Nanobody variants against a STAS/SEC14 domain-containing protein

The target was a STAS/SEC14 domain-containing protein from Paracoccaceae, possibly a single domain of the full protein. Its binding site spanned strands, helices and nearby loops, and mixed hydrophobic side chains with polar and charged ones.

Target sequence: MPASFTILPERGLVYVHYSGFVTIGDTRDAIADYLRHPASRPGQMQLVDLSDVTGFEDDIVELIKLQAGKADLFRPADGIQTLLVYYAPHDEGFAMAKLILRSWQGVTSVMATIQRHEAEALDILGQPERRMHDLLSAAG

Starting nanobody (VHH) sequence: EVQLVESGGGLVQPGRSLTLSCAASGFTVDDALSGWYRQAPGKQRELVAAINGGATLYADSVKGRFTISRDNAKNSIYLQMNSLRPEDTALYYCAAWDQNSGSSYWGQGTQVTVSS

The two are predicted to dock like this:
Amino acid sequence: MPASFTILPERGLVYVHYSGFVTIGDTRDAIADYLRHPASRPGQMQLVDLSDVTGFEDDIVELIKLQAGKADLFRPADGIQTLLVYYAPHDEGFAMAKLILRSWQGVTSVMATIQRHEAEALDILGQPERRMHDLLSAAG
Amino acid sequence: EVQLVESGGGLVQPGRSLTLSCAASGFTVDDALSGWYRQAPGKQRELVAAINGGATLYADSVKGRFTISRDNAKNSIYLQMNSLRPEDTALYYCAAWDQNSGSSYWGQGTQVTVSS
Repeated sequence: MPASFTILPERGLVYVHYSGFVTIGDTRDAIADYLRHPASRPGQMQLVDLSDVTGFEDDIVELIKLQAGKADLFRPADGIQTLLVYYAPHDEGFAMAKLILRSWQGVTSVMATIQRHEAEALDILGQPERRMHDLLSAAG
Repeated sequence: EVQLVESGGGLVQPGRSLTLSCAASGFTVDDALSGWYRQAPGKQRELVAAINGGATLYADSVKGRFTISRDNAKNSIYLQMNSLRPEDTALYYCAAWDQNSGSSYWGQGTQVTVSS
């Protein structure tokens, strides 16, 4: 599957990995799988790894619709906000991340940012590791 | 050149308040994720509060006591710290990330000491 995730409950963190050509459907399916996972919790921070993305479905209208549905799940009425960090060291993933950030404009339940460097993405999330490999290995 | 300069730290008694300020130059805080981090001796740096656009986020340990805000006209970020506790003692850093370049910027830190 072009989208996968690993939940790190003790860190309040979800590692999300996209690879290859990413469609809106791939993203929708990954969200649905996460929401069904027994370890998912509101407010878990997300580290979204786009380093292996080679292309993506560039459809801002469909992405806005998808994000509106996600925002209902993270609604501010619960007082819970989600920090999303998009790790995008390469041009294709960065272009995808910029489109995603546009789709979040005006949504107050989500705080999203793009980082090109691995250590900086982890710094924002308050993680002591400098590489995602070490983060995932330490958490098991 | 980008600079973040913190001020407002000091020694205060438990239960008192402090306001930290972070003046930015060389970039616009309105365009960036910005936040406050803290590091106590022998501990890892932790996120205290963040602001991006209209959204704010707080560590559980400071919710209801601390408020982050931004003044775009002064290109500055603030942390209002109320009901201070000894465990809030730390070096407090302002940080910002430029979404276009992916660069991170950190201030030098300002010490907050909460002690009787």

Residues were numbered sequentially along each chain, without an antibody numbering scheme. At the start, binder Leu33 in CDR1 and Ala50, Asn52 and Leu57 in CDR2 gathered around target Met111, on a strand. CDR3 and the framework met a target helix carrying Glu120, Asp123 and Ile124.

All structures and outcomes came from computational prediction, and none was measured. Each design was built on, and compared with, the best one so far, called the reference. All mutations were in the binder.

Design 1. The verdict on p.Ser103Glu/p.Ser104Arg was greatly reduced predicted binding. In CDR3, Ser104 had hydrogen-bonded to target Glu120 and rested against it, while Ser103 had no steady partner. The mutant could not be placed reliably on the target. Arginine may have been too bulky for the serine's place, and the added glutamate may have been unwelcome near an acidic helix, but the two effects could not be separated.

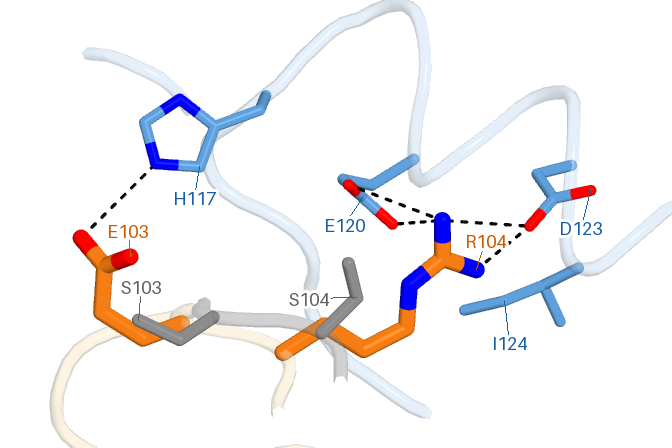
The p.Ser103Glu/p.Ser104Arg mutations, with old side chains in gray, new ones in orange, and target His117, Glu120, Asp123 and Ile124 in blue. Here and below, any dashes link polar atoms that lie close in one sampled model; the text goes by what most predictions agree on, which may be fewer bonds.

Design 2. Modeling suggested that, with p.Leu57His/p.Gln99Tyr, the binder lost much of its affinity. Leu57 in CDR2 had lain against target Leu83 and Met111, and Gln99 in CDR3 against target Thr113. No dependable binding arrangement emerged for the mutant. A polar histidine may have suited that hydrophobic patch poorly, although the larger side chain at position 99 could also have contributed.

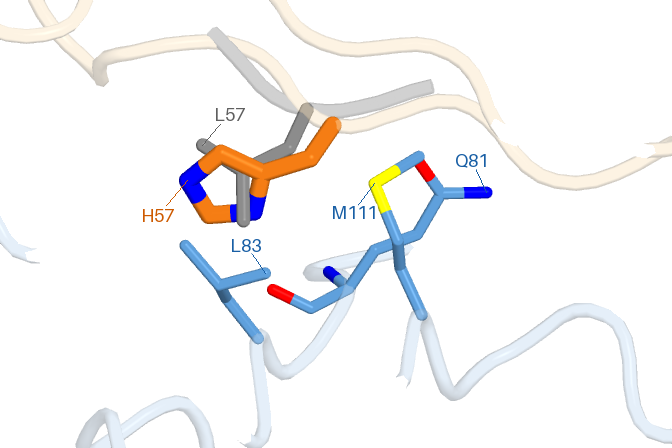
The p.Leu57His mutation beside target Gln81, Leu83 and Met111.

Design 3. Introducing p.Leu57Gln lowered the binder's predicted affinity. A polar amide replaced the hydrocarbon that had covered target Leu83 and Met111, and the binder's placement became uncertain. Burying an amide without hydrogen-bond partners is costly, so this position probably needed a substantial nonpolar surface.

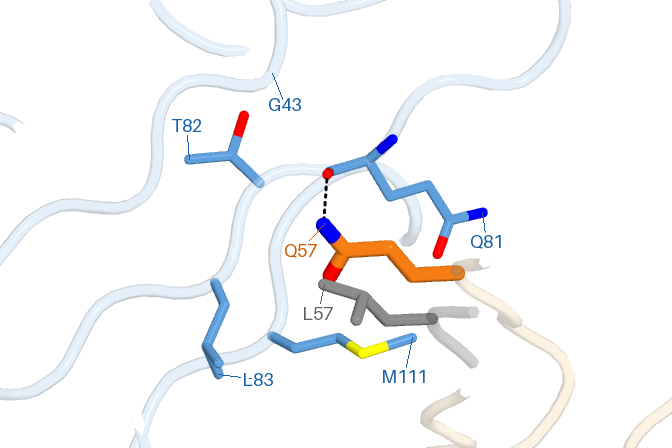
The p.Leu57Gln mutation with target Gly43, Gln81, Thr82, Leu83 and Met111.

Design 4. With p.Ser104Leu, the binder was predicted to bind far more weakly than the reference. Leucine had no hydroxyl to offer target Glu120 and needed more room than serine. The modeled complex was too uncertain to show new contacts, so the lost hydrogen bond, crowding or both could have been responsible.

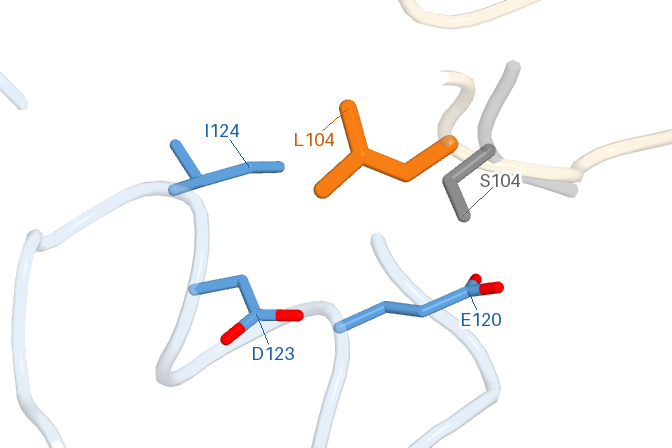
The p.Ser104Leu mutation near target Glu120, Asp123 and Ile124.

Design 5. Under p.Thr56Val, computed affinity held about steady. Thr56 in CDR2 had hydrogen-bonded to target Gln81 through its backbone, and the similarly shaped valine did the same. The threonine hydroxyl therefore seemed to add little in this setting. The starting design remained the reference.

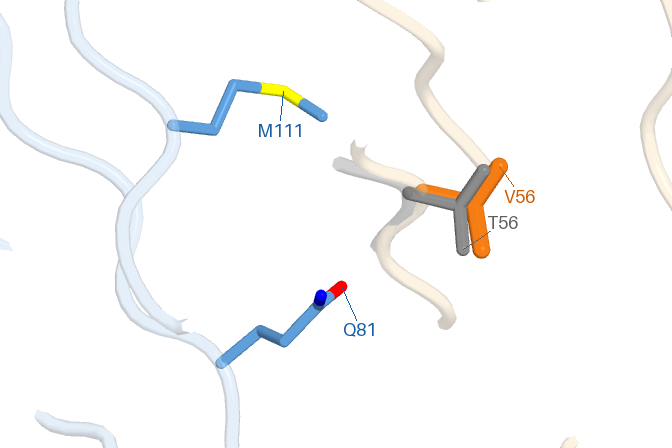
The p.Thr56Val mutation beside target Gln81 and Met111.

Design 6. For p.Ser103Lys/p.Ser104Thr, the verdict was reduced predicted binding. Of the two serines, only Ser104 had steadily engaged the target, at Glu120, and the mutant had no trustworthy docked position. Threonine kept a hydroxyl but added a methyl group that may have fitted poorly. The lysine's share of the loss was unknown.

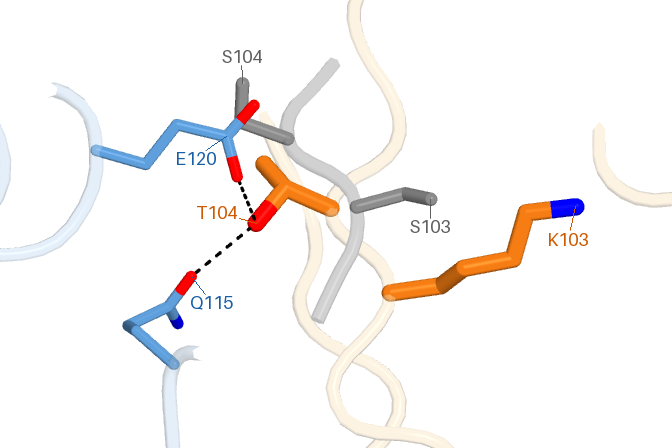
The p.Ser103Lys/p.Ser104Thr mutations with target Gln115 and Glu120.

Design 7. Modeling suggested that, with p.Leu57Tyr/p.Asn100Pro, the binder gained a great deal of affinity. Tyr57 kept leucine's contact with target Leu83 and reached Met45 in place of Met111. Pro100 in CDR3, like the asparagine before it, made no lasting contact. Elsewhere, binder Thr56 gained a side-chain hydrogen bond to target Gln81, Trp97 gained one to target Glu120, and framework Tyr37 met target Gly126. Packing was lost between Trp97 and target Gln115, and between Ser104 and target Glu120. The aromatic ring may have covered the strand surface better, and proline may have stiffened its loop, but neither was tested alone here. Both were carried into the new reference.

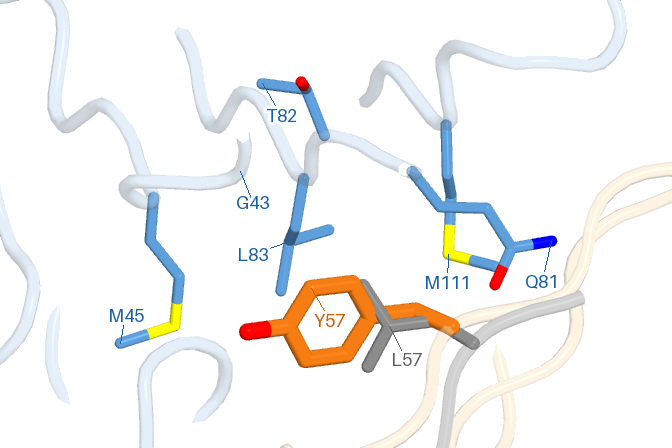
The p.Leu57Tyr mutation among target Met45, Gln81, Leu83 and Met111.

Design 8. Introducing p.Thr56Glu lowered predicted affinity. Glu56 kept the backbone hydrogen bond to target Gln81 but lost the one made by the threonine side chain, and framework Trp106 lost contact with target Asp123. The hydroxyl may have become useful now that it had a partner, or a longer, charged residue may have fitted less well than compact threonine or valine.

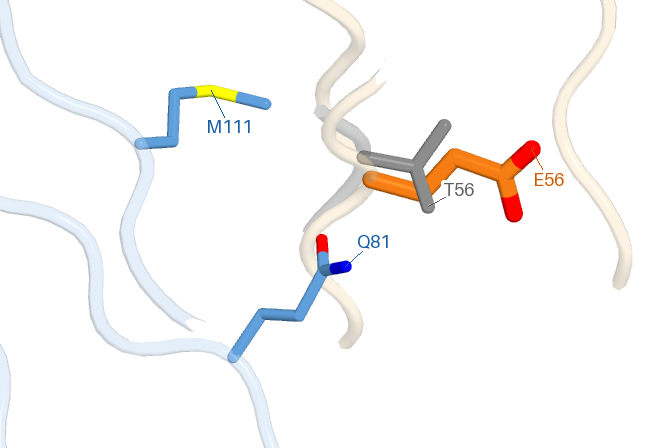
The p.Thr56Glu mutation beside target Gln81 and Met111.

Design 9. The p.Tyr57Met binder was expected to bind far more weakly than the reference. Methionine still touched target Met45 but no longer Leu83, and binder Thr56 lost its side-chain hydrogen bond to target Gln81. Hydrophobicity alone thus seemed insufficient. A broad, rigid ring probably bridged the two target residues and steadied its neighbor in a way that a flexible chain did not.

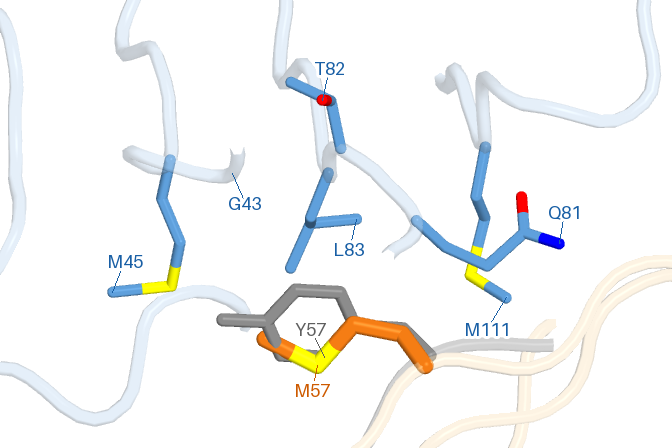
The p.Tyr57Met mutation among target Met45, Gln81, Leu83 and Met111.

Design 10. Under p.Thr56Asn/p.Trp97Tyr, modeled affinity went down sharply. Asn56 held target Gln81 through its backbone only. In CDR3, Trp97 had hydrogen-bonded to target Glu120 and lain across Glu120, Asp123 and Ile124, whereas tyrosine reached only Ile124. Renewed packing of binder Gln99 against target Thr113, and of Ser104 against target Glu120, did not compensate. The smaller ring was a plausible cause, though both mutations removed interactions.

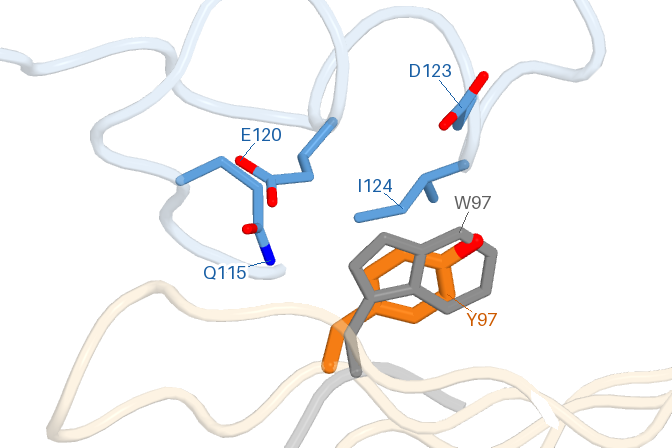
The p.Trp97Tyr mutation with target Gln115, Glu120, Asp123 and Ile124.

Design 11. The verdict on p.Tyr58His was improved predicted binding. Tyr58 in CDR2 had made no consistent contact, whereas histidine hydrogen-bonded to target Gln81 through both backbone and side chain. Its compact ring, able to donate or accept a hydrogen bond, probably suited the glutamine amide well enough to outweigh a lost contact between binder Trp106 and target Asp123. This design became the reference.

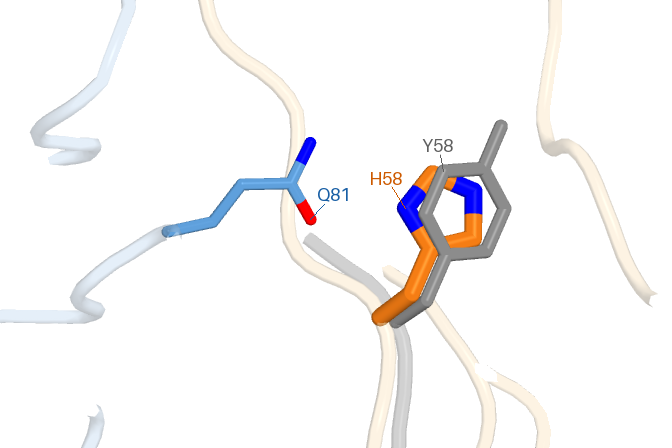
The p.Tyr58His mutation beside target Gln81.

Design 12. Modeling suggested that p.Ser104Arg cost the binder much of its affinity. Arginine leaned against target Glu120 and formed a salt bridge with Asp123, but it gave up serine's hydrogen bond to Glu120 and brought its positive charge close to target Arg130. Those costs apparently exceeded the value of the salt bridge, a reminder to check every charge within reach of a long side chain.

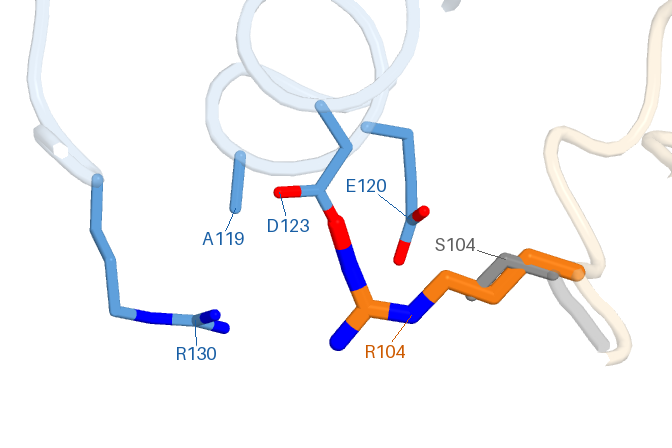
The p.Ser104Arg mutation with target Ala119, Glu120, Asp123 and Arg130.

Design 13. Introducing p.Ser104Thr lowered predicted affinity by a wide margin. Threonine preserved the hydrogen bond to target Glu120 and added packing against it, but binder Trp97 lost its own hydrogen bond to that glutamate. The extra methyl group may have disturbed a tight arrangement in which serine and tryptophan shared one carboxylate.

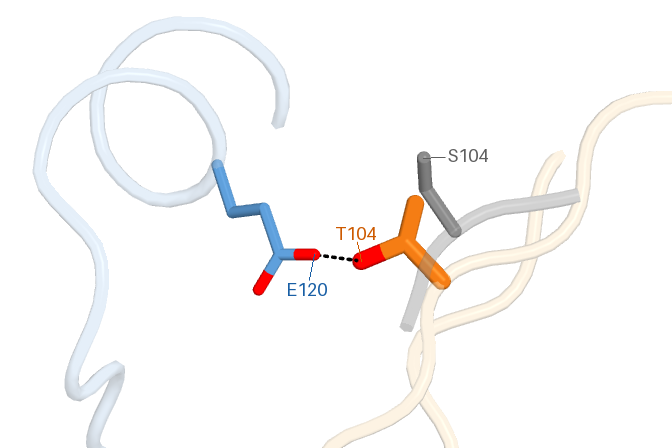
The p.Ser104Thr mutation beside target Glu120.

Design 14. With p.Ser101Asp, the binder was predicted to bind more strongly than the reference. Ser101 in CDR3 had lacked a stable partner, whereas aspartate settled against target Arg116 and made a backbone hydrogen bond to target His117. Binder Pro100 now touched target Phe94 and formed a backbone-to-backbone hydrogen bond with Arg116, while framework Lys63 bonded to the backbone of target Gly79. The negative charge may have helped draw CDR3 toward the arginine, although no salt bridge appeared. The mutation joined the reference.

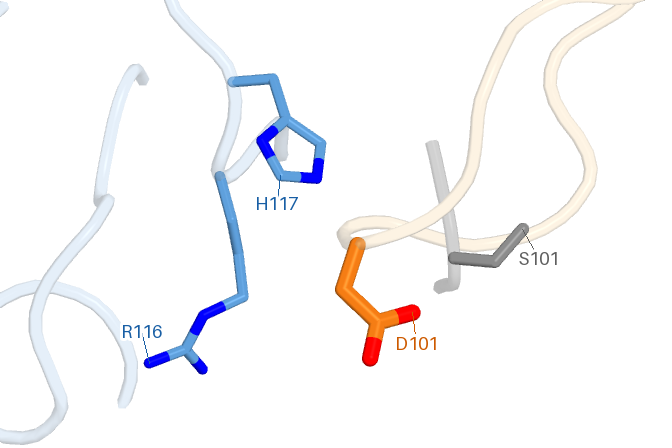
The p.Ser101Asp mutation near target Arg116 and His117.

Design 15. Under p.Tyr57Leu/p.Gly102Arg, computed affinity went down. Tyr57 by then lay against target Met45, Gln81 and Leu83, while leucine returned to Leu83 and Met111. Binder Ala55 lost contact with target Thr108 and Met111, and Thr56 lost its side-chain bond to Gln81. In CDR3, Arg102 only grazed target Gln115, His117 and Glu120, as glycine had. The contacts pointed toward the missing tyrosine, but a cost of replacing the flexible glycine could not be excluded.

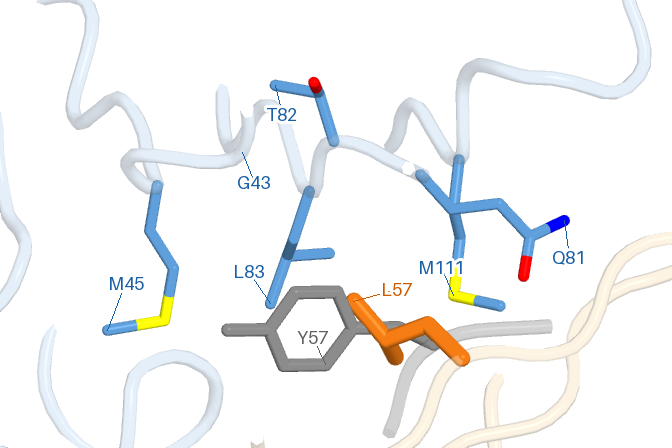
The p.Tyr57Leu mutation among target Met45, Gln81, Leu83 and Met111.

Design 16. The verdict on p.Trp97Leu was a large reduction in predicted binding. Tryptophan had covered target Glu120, Asp123 and Ile124 while hydrogen-bonding to Glu120, and with leucine no convincing complex was found. Leucine offered neither the wide ring nor its hydrogen-bond donor, and both probably mattered against this helix.

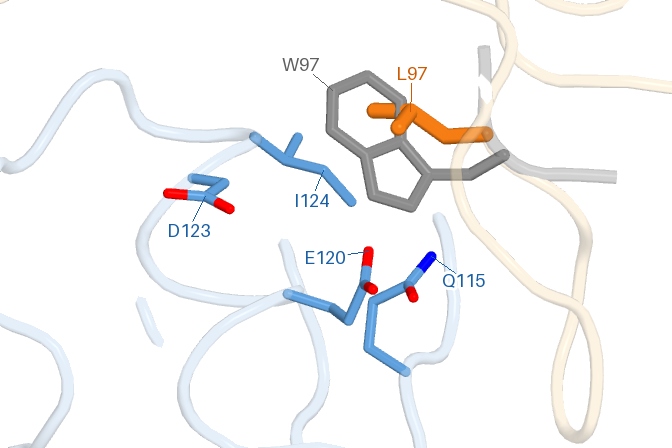
The p.Trp97Leu mutation with target Gln115, Glu120, Asp123 and Ile124.

Design 14 ranked best overall. It carried p.Leu57Tyr/p.Tyr58His/p.Asn100Pro/p.Ser101Asp, had a confidently modeled interface, and was predicted to bind far better than the starting design.

Final sequence: EVQLVESGGGLVQPGRSLTLSCAASGFTVDDALSGWYRQAPGKQRELVAAINGGATYHADSVKGRFTISRDNAKNSIYLQMNSLRPEDTALYYCAAWDQPDGSSYWGQGTQVTVSS

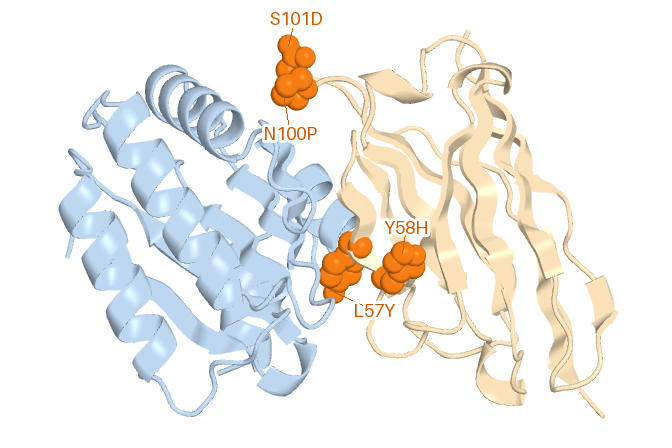
The whole final complex, with the target in pale blue, the binder in pale orange and side chains that differ from the start as orange spheres.

On the target's strands, the predictions favored hydrophobic packing edged with hydrogen bonds. Binder Leu33, Ala50, Asn52 and Ala55 surrounded target Met111, though none was varied. Tyrosine was the preferred residue at binder position 57, spanning target Met45 and Leu83, with compact Thr56 and hydrogen-bonding His58 holding target Gln81 on either side.

At the helix, the predictions favored a large tryptophan at binder position 97 and a small serine at 104, both bonded to target Glu120. Nearby they favored aspartate at 101 against target Arg116, accompanied by Pro100, whose own contribution was never isolated. Framework Tyr37, Gln44, Arg45, Lys63 and Trp106 added untested contacts, including a salt bridge from Arg45 to target Asp123.

The changes to avoid, by these predictions, were enlarging Ser104 even by a methyl group, shrinking Trp97, placing glutamine or methionine at 57, and putting glutamate at 56. The favored designs added contacts around target Gln81 and Arg116 while keeping the hydrogen bonds to Glu120 intact.